Designing a minibinder against a histidine phosphatase family protein

The site on this target, a histidine phosphatase family protein from Alicyclobacillus fastidiosus, is chemically mixed. It consists largely of loops, where phenylalanine, isoleucine and alanine side chains lie among aspartates, a lysine and polar amides. The problem for a binder is to cover such a surface when every polar group it buries has to give up water.

Target sequence: MIRLILLRHGETDWNKDARLQGTQPTALNETGIAQVQSACVALERQFGGSMAAIVTSPLLRAIQSAEICKEHFCMPFVVLEDLRERSFGALEGKCKADIRRDFAIDDVEQIMTNAFGIEPQSDVLLRLQRAMDVLRRRFAGQTVLAITHGSVIRLAGNLYNVGGGIIPNGSYIELVVE

Starting binder, a helical protein of 72 residues: MTKEQLRRAREKFKALARQGAPQSEWFEVFAEMDPELGLELLASIAKHIPGGLQNYPAEEMIAVLDEFFDAQ

All structures and binding changes described here come from computation, and none from laboratory measurement. Each mutant is made from and compared with the working design, meaning the best so far, which at first is the starting binder. That binder meets the target through its second and third helices and one loop.

1. Introducing phenylalanine 30 to tyrosine is predicted to lower binding to the target. Phe30, in the binder's second helix, rests against target Phe116, and Tyr30 does the same. The contacts do not explain the loss, though the added hydroxyl may be costly to bury beside a nonpolar ring.

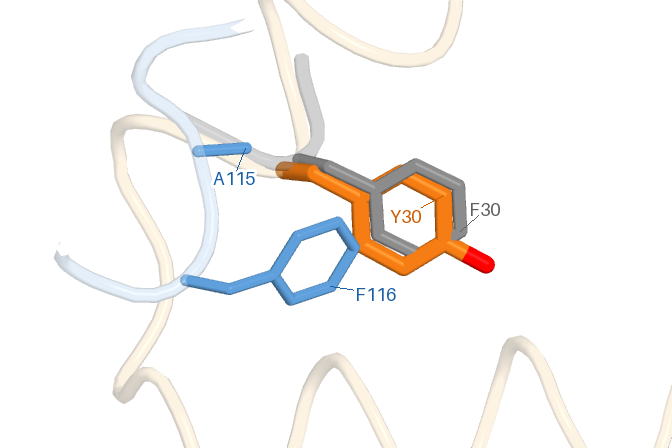
Phenylalanine 30 to tyrosine, with the old side chain in gray, the new one in orange, and target Ala115 and Phe116 in blue. Dashes in these pictures mark polar contacts in a single prediction; the text follows the consensus of the predictions, so the two can differ.

2. Combining alanine 31 to isoleucine, alanine 43 to lysine and alanine 46 to lysine probably impairs binding, as modelled. In the second helix, Ile31 keeps target Ala115 and adds Asn114. In the third, Lys43 comes close to the like charge of target Lys94, and Lys46 only grazes Arg101 and Asp102, whereas Ala46 sits against Asp102. Binder Phe27, Leu39 and Leu42 also lose target Phe103, Lys94 and Asp102, respectively. Repulsion and extra bulk may both contribute.

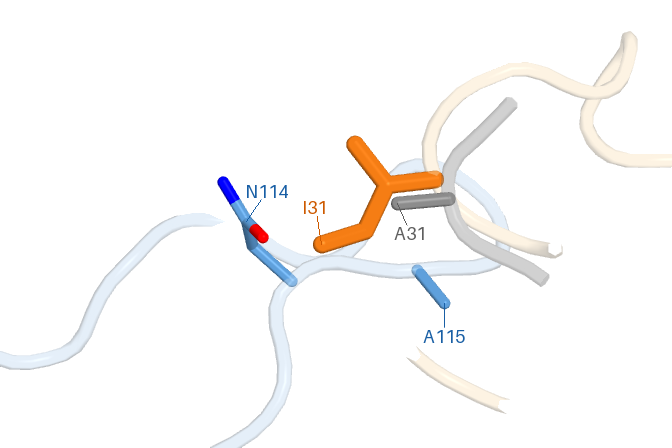
Alanine 31 to isoleucine, beside target Asn114 and Ala115.

3. With phenylalanine 30 to leucine, leucine 39 to arginine and alanine 46 to tyrosine, the mutant's predicted grip on the target loosens sharply. No reliable complex emerges, so the new contacts are unknown. In the working design, Leu39 of the third helix nestles among target Ala90, Leu91, Lys94, Phe103 and Phe116. Arginine would bring positive charge into a mostly nonpolar pocket bordered by lysine, although the other replacements may share the blame.

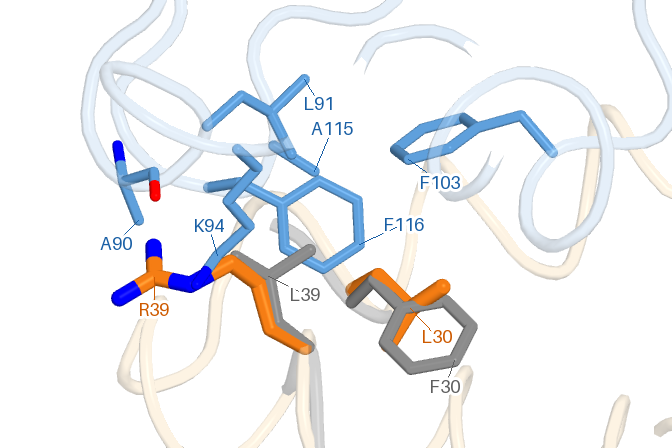
Leucine 39 to arginine and phenylalanine 30 to leucine, overlaid on the working design's pose near target Leu91, Lys94, Phe103 and Phe116.

4. Introducing phenylalanine 30 to tyrosine, leucine 39 to glutamine and leucine 42 to glutamine is expected to lower binding greatly. The mutant cannot be placed on the target with confidence. All the original side chains touch target Phe116, and both leucines also meet Phe103. Making them more polar together plausibly spoils the oily cover over those rings.

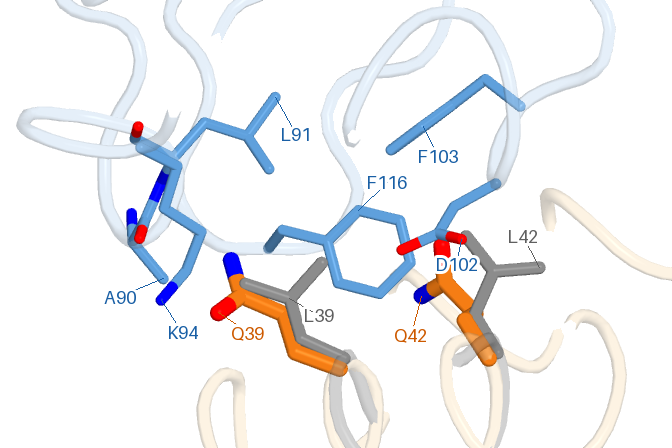
Leucine 39 to glutamine and leucine 42 to glutamine, overlaid on the working design's pose near target Leu91, Asp102, Phe103 and Phe116.

5. Changing phenylalanine 27 to methionine, alanine 31 to glutamine and alanine 46 to glycine probably impairs binding severely, by the prediction. How this mutant would sit is unresolved. It gives up the second-helix ring that lies against target Phe103, Thr113 and Phe116, puts a longer polar group where Ala31 meets target Ala115, and adds a glycine that could weaken the third helix. These effects cannot be separated.

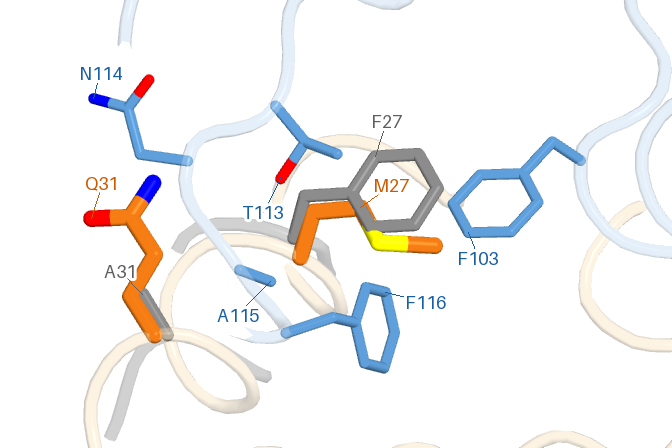
Phenylalanine 27 to methionine and alanine 31 to glutamine, with target Phe103, Thr113, Ala115 and Phe116.

6. The modelled grip of the mutant carrying phenylalanine 27 to glutamine, proline 35 to alanine and leucine 39 to valine loosens greatly. There is no dependable binding arrangement to inspect. Binder Phe27, Pro35 and Leu39 all border target Phe116 in the working design, and each replacement offers less nonpolar surface, which may leave that ring poorly enclosed.

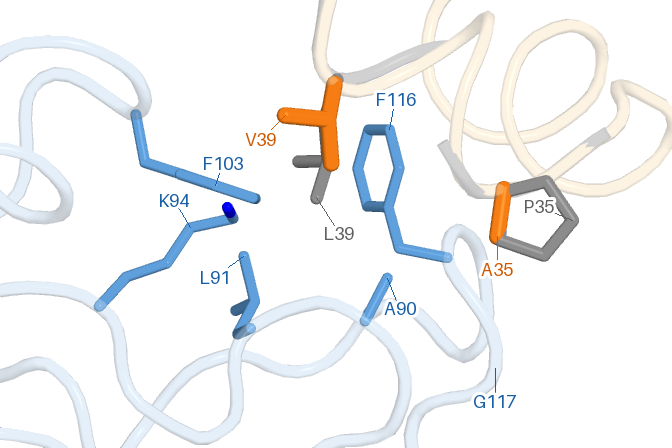
Leucine 39 to valine and proline 35 to alanine, superposed on the working design's pose by target Leu91, Phe103, Phe116 and Gly117.

7. Introducing proline 35 to arginine, leucine 39 to valine and leucine 42 to phenylalanine is predicted to lower binding steeply. All three lie in the third helix and face target Phe116 in the working design, but the mutant's own placement is uncertain. Val39 and Phe42 remain nonpolar, so their altered shapes, the charge of Arg35, or both could be responsible.

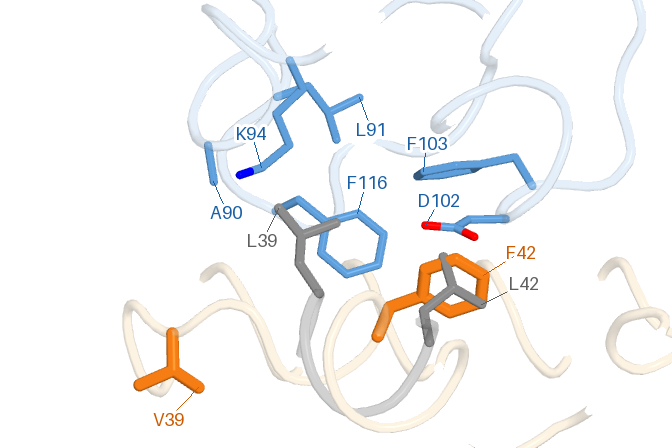
Leucine 39 to valine and leucine 42 to phenylalanine, superposed on the working design's pose by target Leu91, Asp102, Phe103 and Phe116.

8. Changing leucine 42 to methionine probably makes little difference to computed binding. Leu42 touches target Asp102, Phe103 and Phe116, while Met42 keeps the phenylalanines and lets go of the aspartate. A flexible nonpolar chain of similar size seems able to serve the rings about equally well. With no clear gain, the working design keeps Leu42.

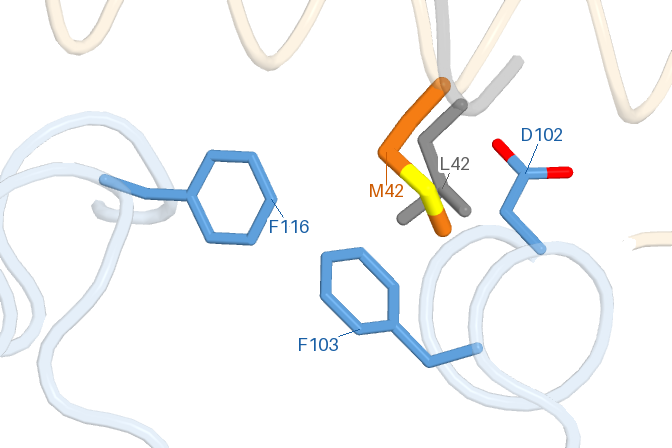
Leucine 42 to methionine, with target Asp102, Phe103 and Phe116.

9. The predicted grip of the phenylalanine 30 to leucine mutant loosens. Leu30 still reaches target Phe116, so no lost partner accounts for this. Together with the tyrosine result, it suggests that the position suits a broad, wholly nonpolar ring, since leucine lacks the breadth and tyrosine adds polarity.

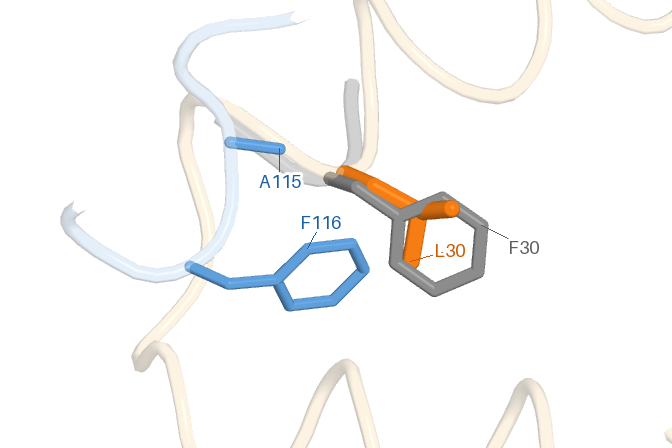
Phenylalanine 30 to leucine, beside target Ala115 and Phe116.

10. Introducing leucine 39 to asparagine is expected to lower binding drastically. This replacement alone leaves the binder without a credible modelled position. Asparagine resembles leucine in outline but ends in an amide, which would presumably find little to replace its water among target Ala90, Leu91, Phe103 and Phe116. Binder Leu39 therefore looks like a hydrophobic anchor.

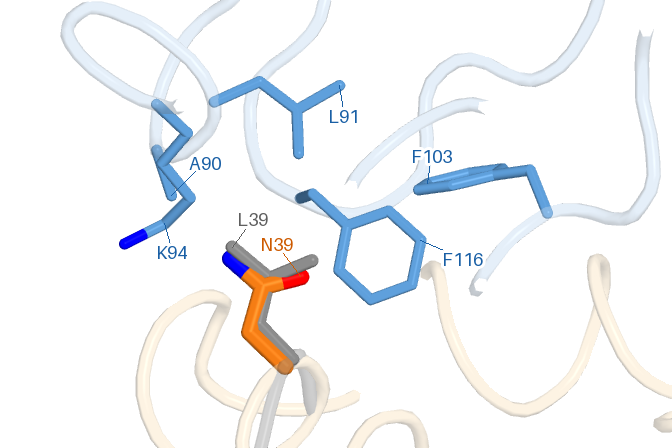
Leucine 39 to asparagine, overlaid on the working design's pose among target Ala90, Leu91, Lys94, Phe103 and Phe116.

11. Combining glutamine 23 to valine, phenylalanine 27 to isoleucine and glutamine 54 to arginine probably impairs binding heavily, as computed. In the working design, Gln23 only brushes target Phe103, and loop residue Gln54 leans on target Ala104. The mutant gives no trustworthy complex for comparison. Losing the Phe27 ring may matter, as may placing two beta-branched residues, which tend to disfavor helices, in the second helix.

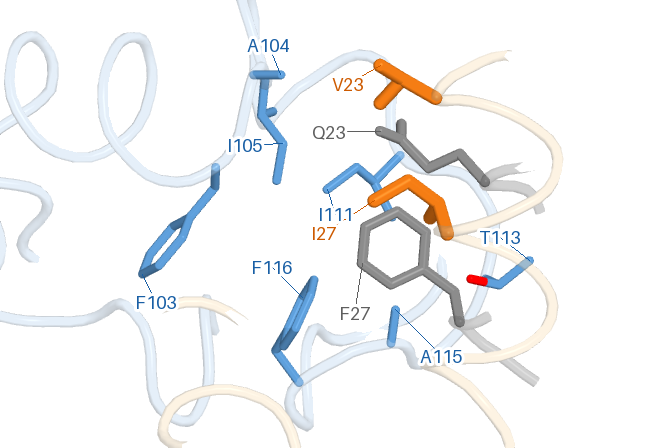
Phenylalanine 27 to isoleucine and glutamine 23 to valine, near target Phe103, Ala104, Thr113 and Phe116.

12. With serine 24 to glutamine, phenylalanine 27 to tyrosine and glutamine 54 to lysine, the predicted grip tightens greatly. Tyr27 keeps target Phe116, leaves Phe103, lies against Ile111 and Ala115, and makes a backbone hydrogen bond to Thr113. Lys54 exchanges the contact with target Ala104 for a salt bridge to Asp106. Gln24, like the serine, has no consistent partner.

The neighbors shift too. Binder Ala31 moves from target Ala115 to Asn114, Pro35 gains target Gly117, Leu42 trades target Asp102 for Ile105, and Leu39 loses target Lys94. The reseated ring and the new charge pair are both plausible causes, but neither is tested alone. This mutant becomes the working design.

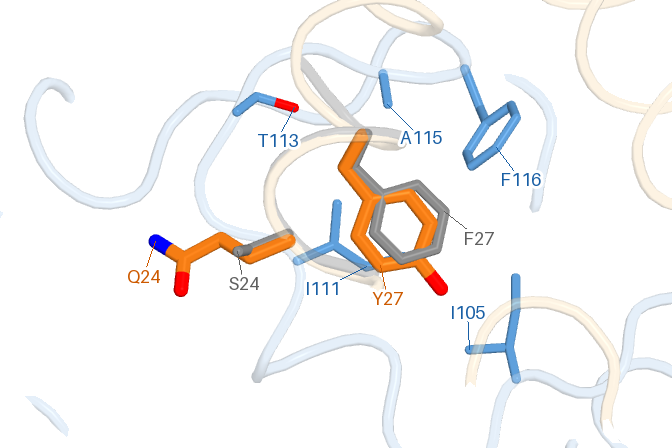
Phenylalanine 27 to tyrosine and serine 24 to glutamine, with the old binder overlaid on the new pose near target Ile111, Thr113, Ala115 and Phe116.

13. Introducing leucine 42 to valine is predicted to lower binding sharply. Val42 retains target Phe103 and Phe116 but touches Asp102 in place of Ile105. Binder Tyr27 loses target Ile111, Ala115 and its hydrogen bond, settling against Phe103 and Thr113, while binder Ala31 regains Ala115. This resembles the starting arrangement, suggesting that leucine's longer reach helps hold the newer one.

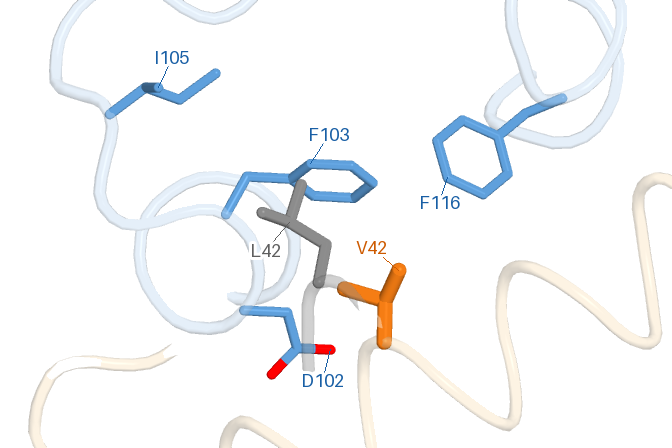
Leucine 42 to valine, with target Asp102, Phe103, Ile105 and Phe116.

14. Changing tyrosine 27 to leucine, phenylalanine 30 to methionine and leucine 53 to serine probably impairs modelled binding severely. No convincing fit is found. The second helix loses both rings that meet target Phe116, a likely cost. Binder Leu53, in a loop, has no regular contact with the target, though it could support the binder's own fold.

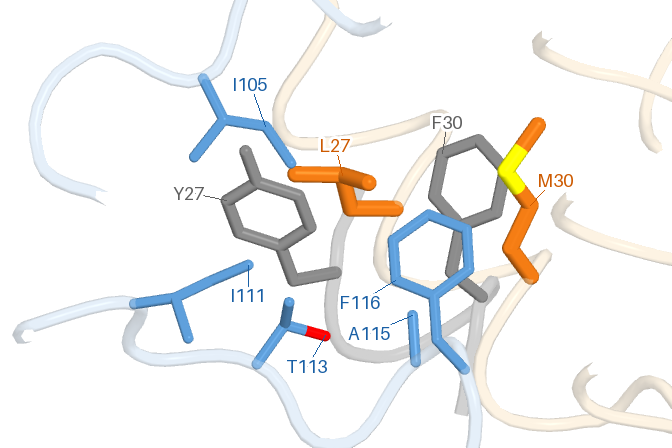
Tyrosine 27 to leucine and phenylalanine 30 to methionine, near target Ile111, Thr113, Ala115 and Phe116.

15. The computed grip of the alanine 31 to glycine mutant tightens. Where Ala31 simply touches target Asn114, Gly31 forms a backbone hydrogen bond to it. Binder Gln24 now hydrogen bonds to the backbone of target Gln110, and binder Phe30 gains target Ala115. Glycine usually costs helix stability, but removing the methyl group seems to allow a closer approach that outweighs this. Gly31 joins the working design.

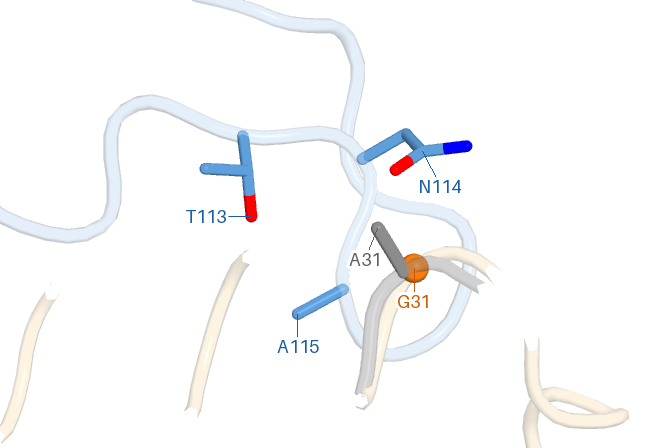
Alanine 31 to glycine, beside target Thr113, Asn114 and Ala115.

16. Introducing glutamine 23 to leucine, phenylalanine 30 to tryptophan and alanine 46 to leucine is expected to lower binding greatly. In the working design, Gln23 skims target Ala104, Phe30 fits against target Ala115 and Phe116, and Ala46 meets target Phe103. Larger side chains at 30 and 46 might prop the surfaces apart, but the mutant's placement is too uncertain to confirm it.

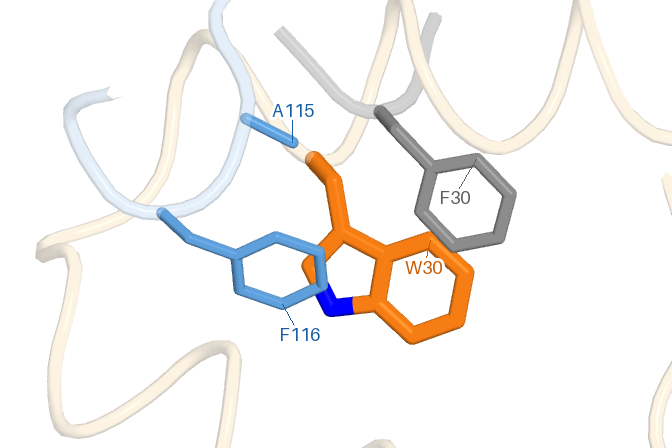
Phenylalanine 30 to tryptophan, with target Ala115 and Phe116.

17. Changing leucine 42 to glutamate probably impairs binding badly, by the prediction. Glu42 stays against target Phe103 and Phe116 but loses Ile105, and binder Gln24 loses its hydrogen bond to target Gln110. The likely penalty comes from holding a carboxylate against nonpolar rings, in a stretch of the target that is already acidic.

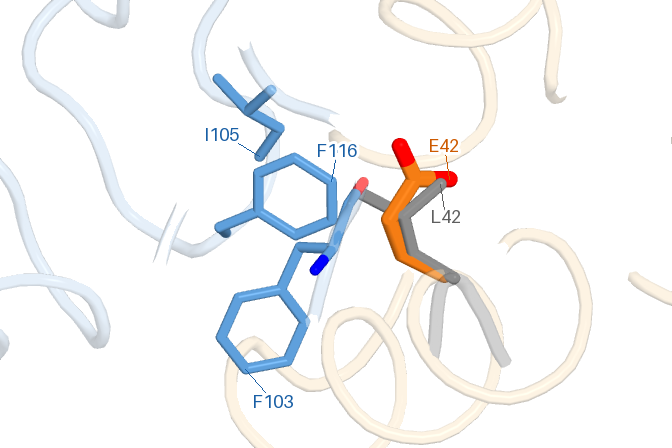
Leucine 42 to glutamate, with target Phe103, Ile105 and Phe116.

18. With alanine 9 to leucine, phenylalanine 30 to methionine and glycine 31 to alanine, the predicted grip loosens. Position 9, in the first helix, has no lasting target contact before or after. Met30 keeps target Phe116 but loses Ala115, as does binder Tyr27, and Ala31 touches target Asn114 without the hydrogen bond. Undoing the glycine replacement probably explains some of the loss, and removing the ring may add to it.

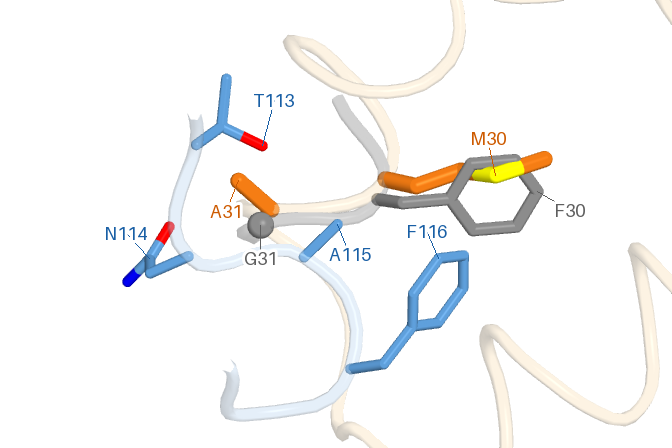
Phenylalanine 30 to methionine and glycine 31 to alanine, beside target Thr113, Asn114, Ala115 and Phe116.

The best design overall is mutant 15, which carries serine 24 to glutamine, phenylalanine 27 to tyrosine, alanine 31 to glycine and glutamine 54 to lysine. Its interface is modelled with confidence, and its predicted binding is far better than that of the starting binder.

Final sequence: MTKEQLRRAREKFKALARQGAPQQEWYEVFGEMDPELGLELLASIAKHIPGGLKNYPAEEMIAVLDEFFDAQ

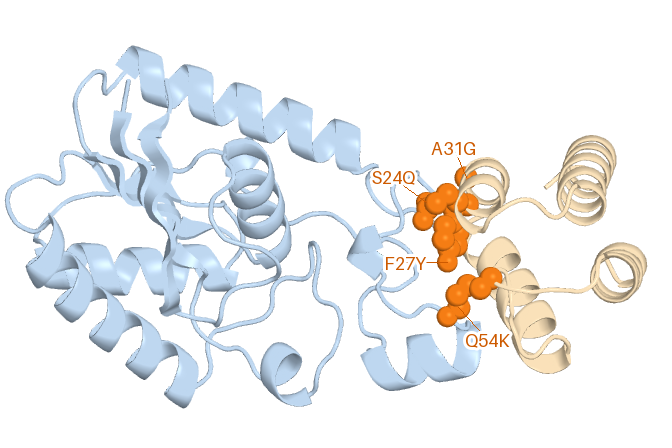
The whole final complex, with the target in pale blue, the binder in pale orange and the side chains that differ from the start as orange spheres.

The predictions favor a closely fitted nonpolar core around target Phe103 and Phe116. On the binder's third helix, that means leucine at 39 and a nonpolar chain of leucine's reach at 42, where methionine does about as well in the starting design. Pro35, Ala43 and Ala46 line this core, though none is tested alone. On the second helix, the preference is for phenylalanine at 30 and glycine at 31, whose backbone bonds to target Asn114. Tyr27, Gln24 and Lys54 are favored as a set, supplying a ring against the target loop from Ile111 to Phe116, a hydrogen bond to the target's Gln110 backbone and a positive charge opposite its Asp106.

Single replacements argue against a polar amide at binder position 39, a short or acidic side chain at 42, and tyrosine or leucine at 30. Less directly, the combined mutants argue against removing the ring at 27, adding bulk at 31 or 46, and placing positive charge near target Lys94.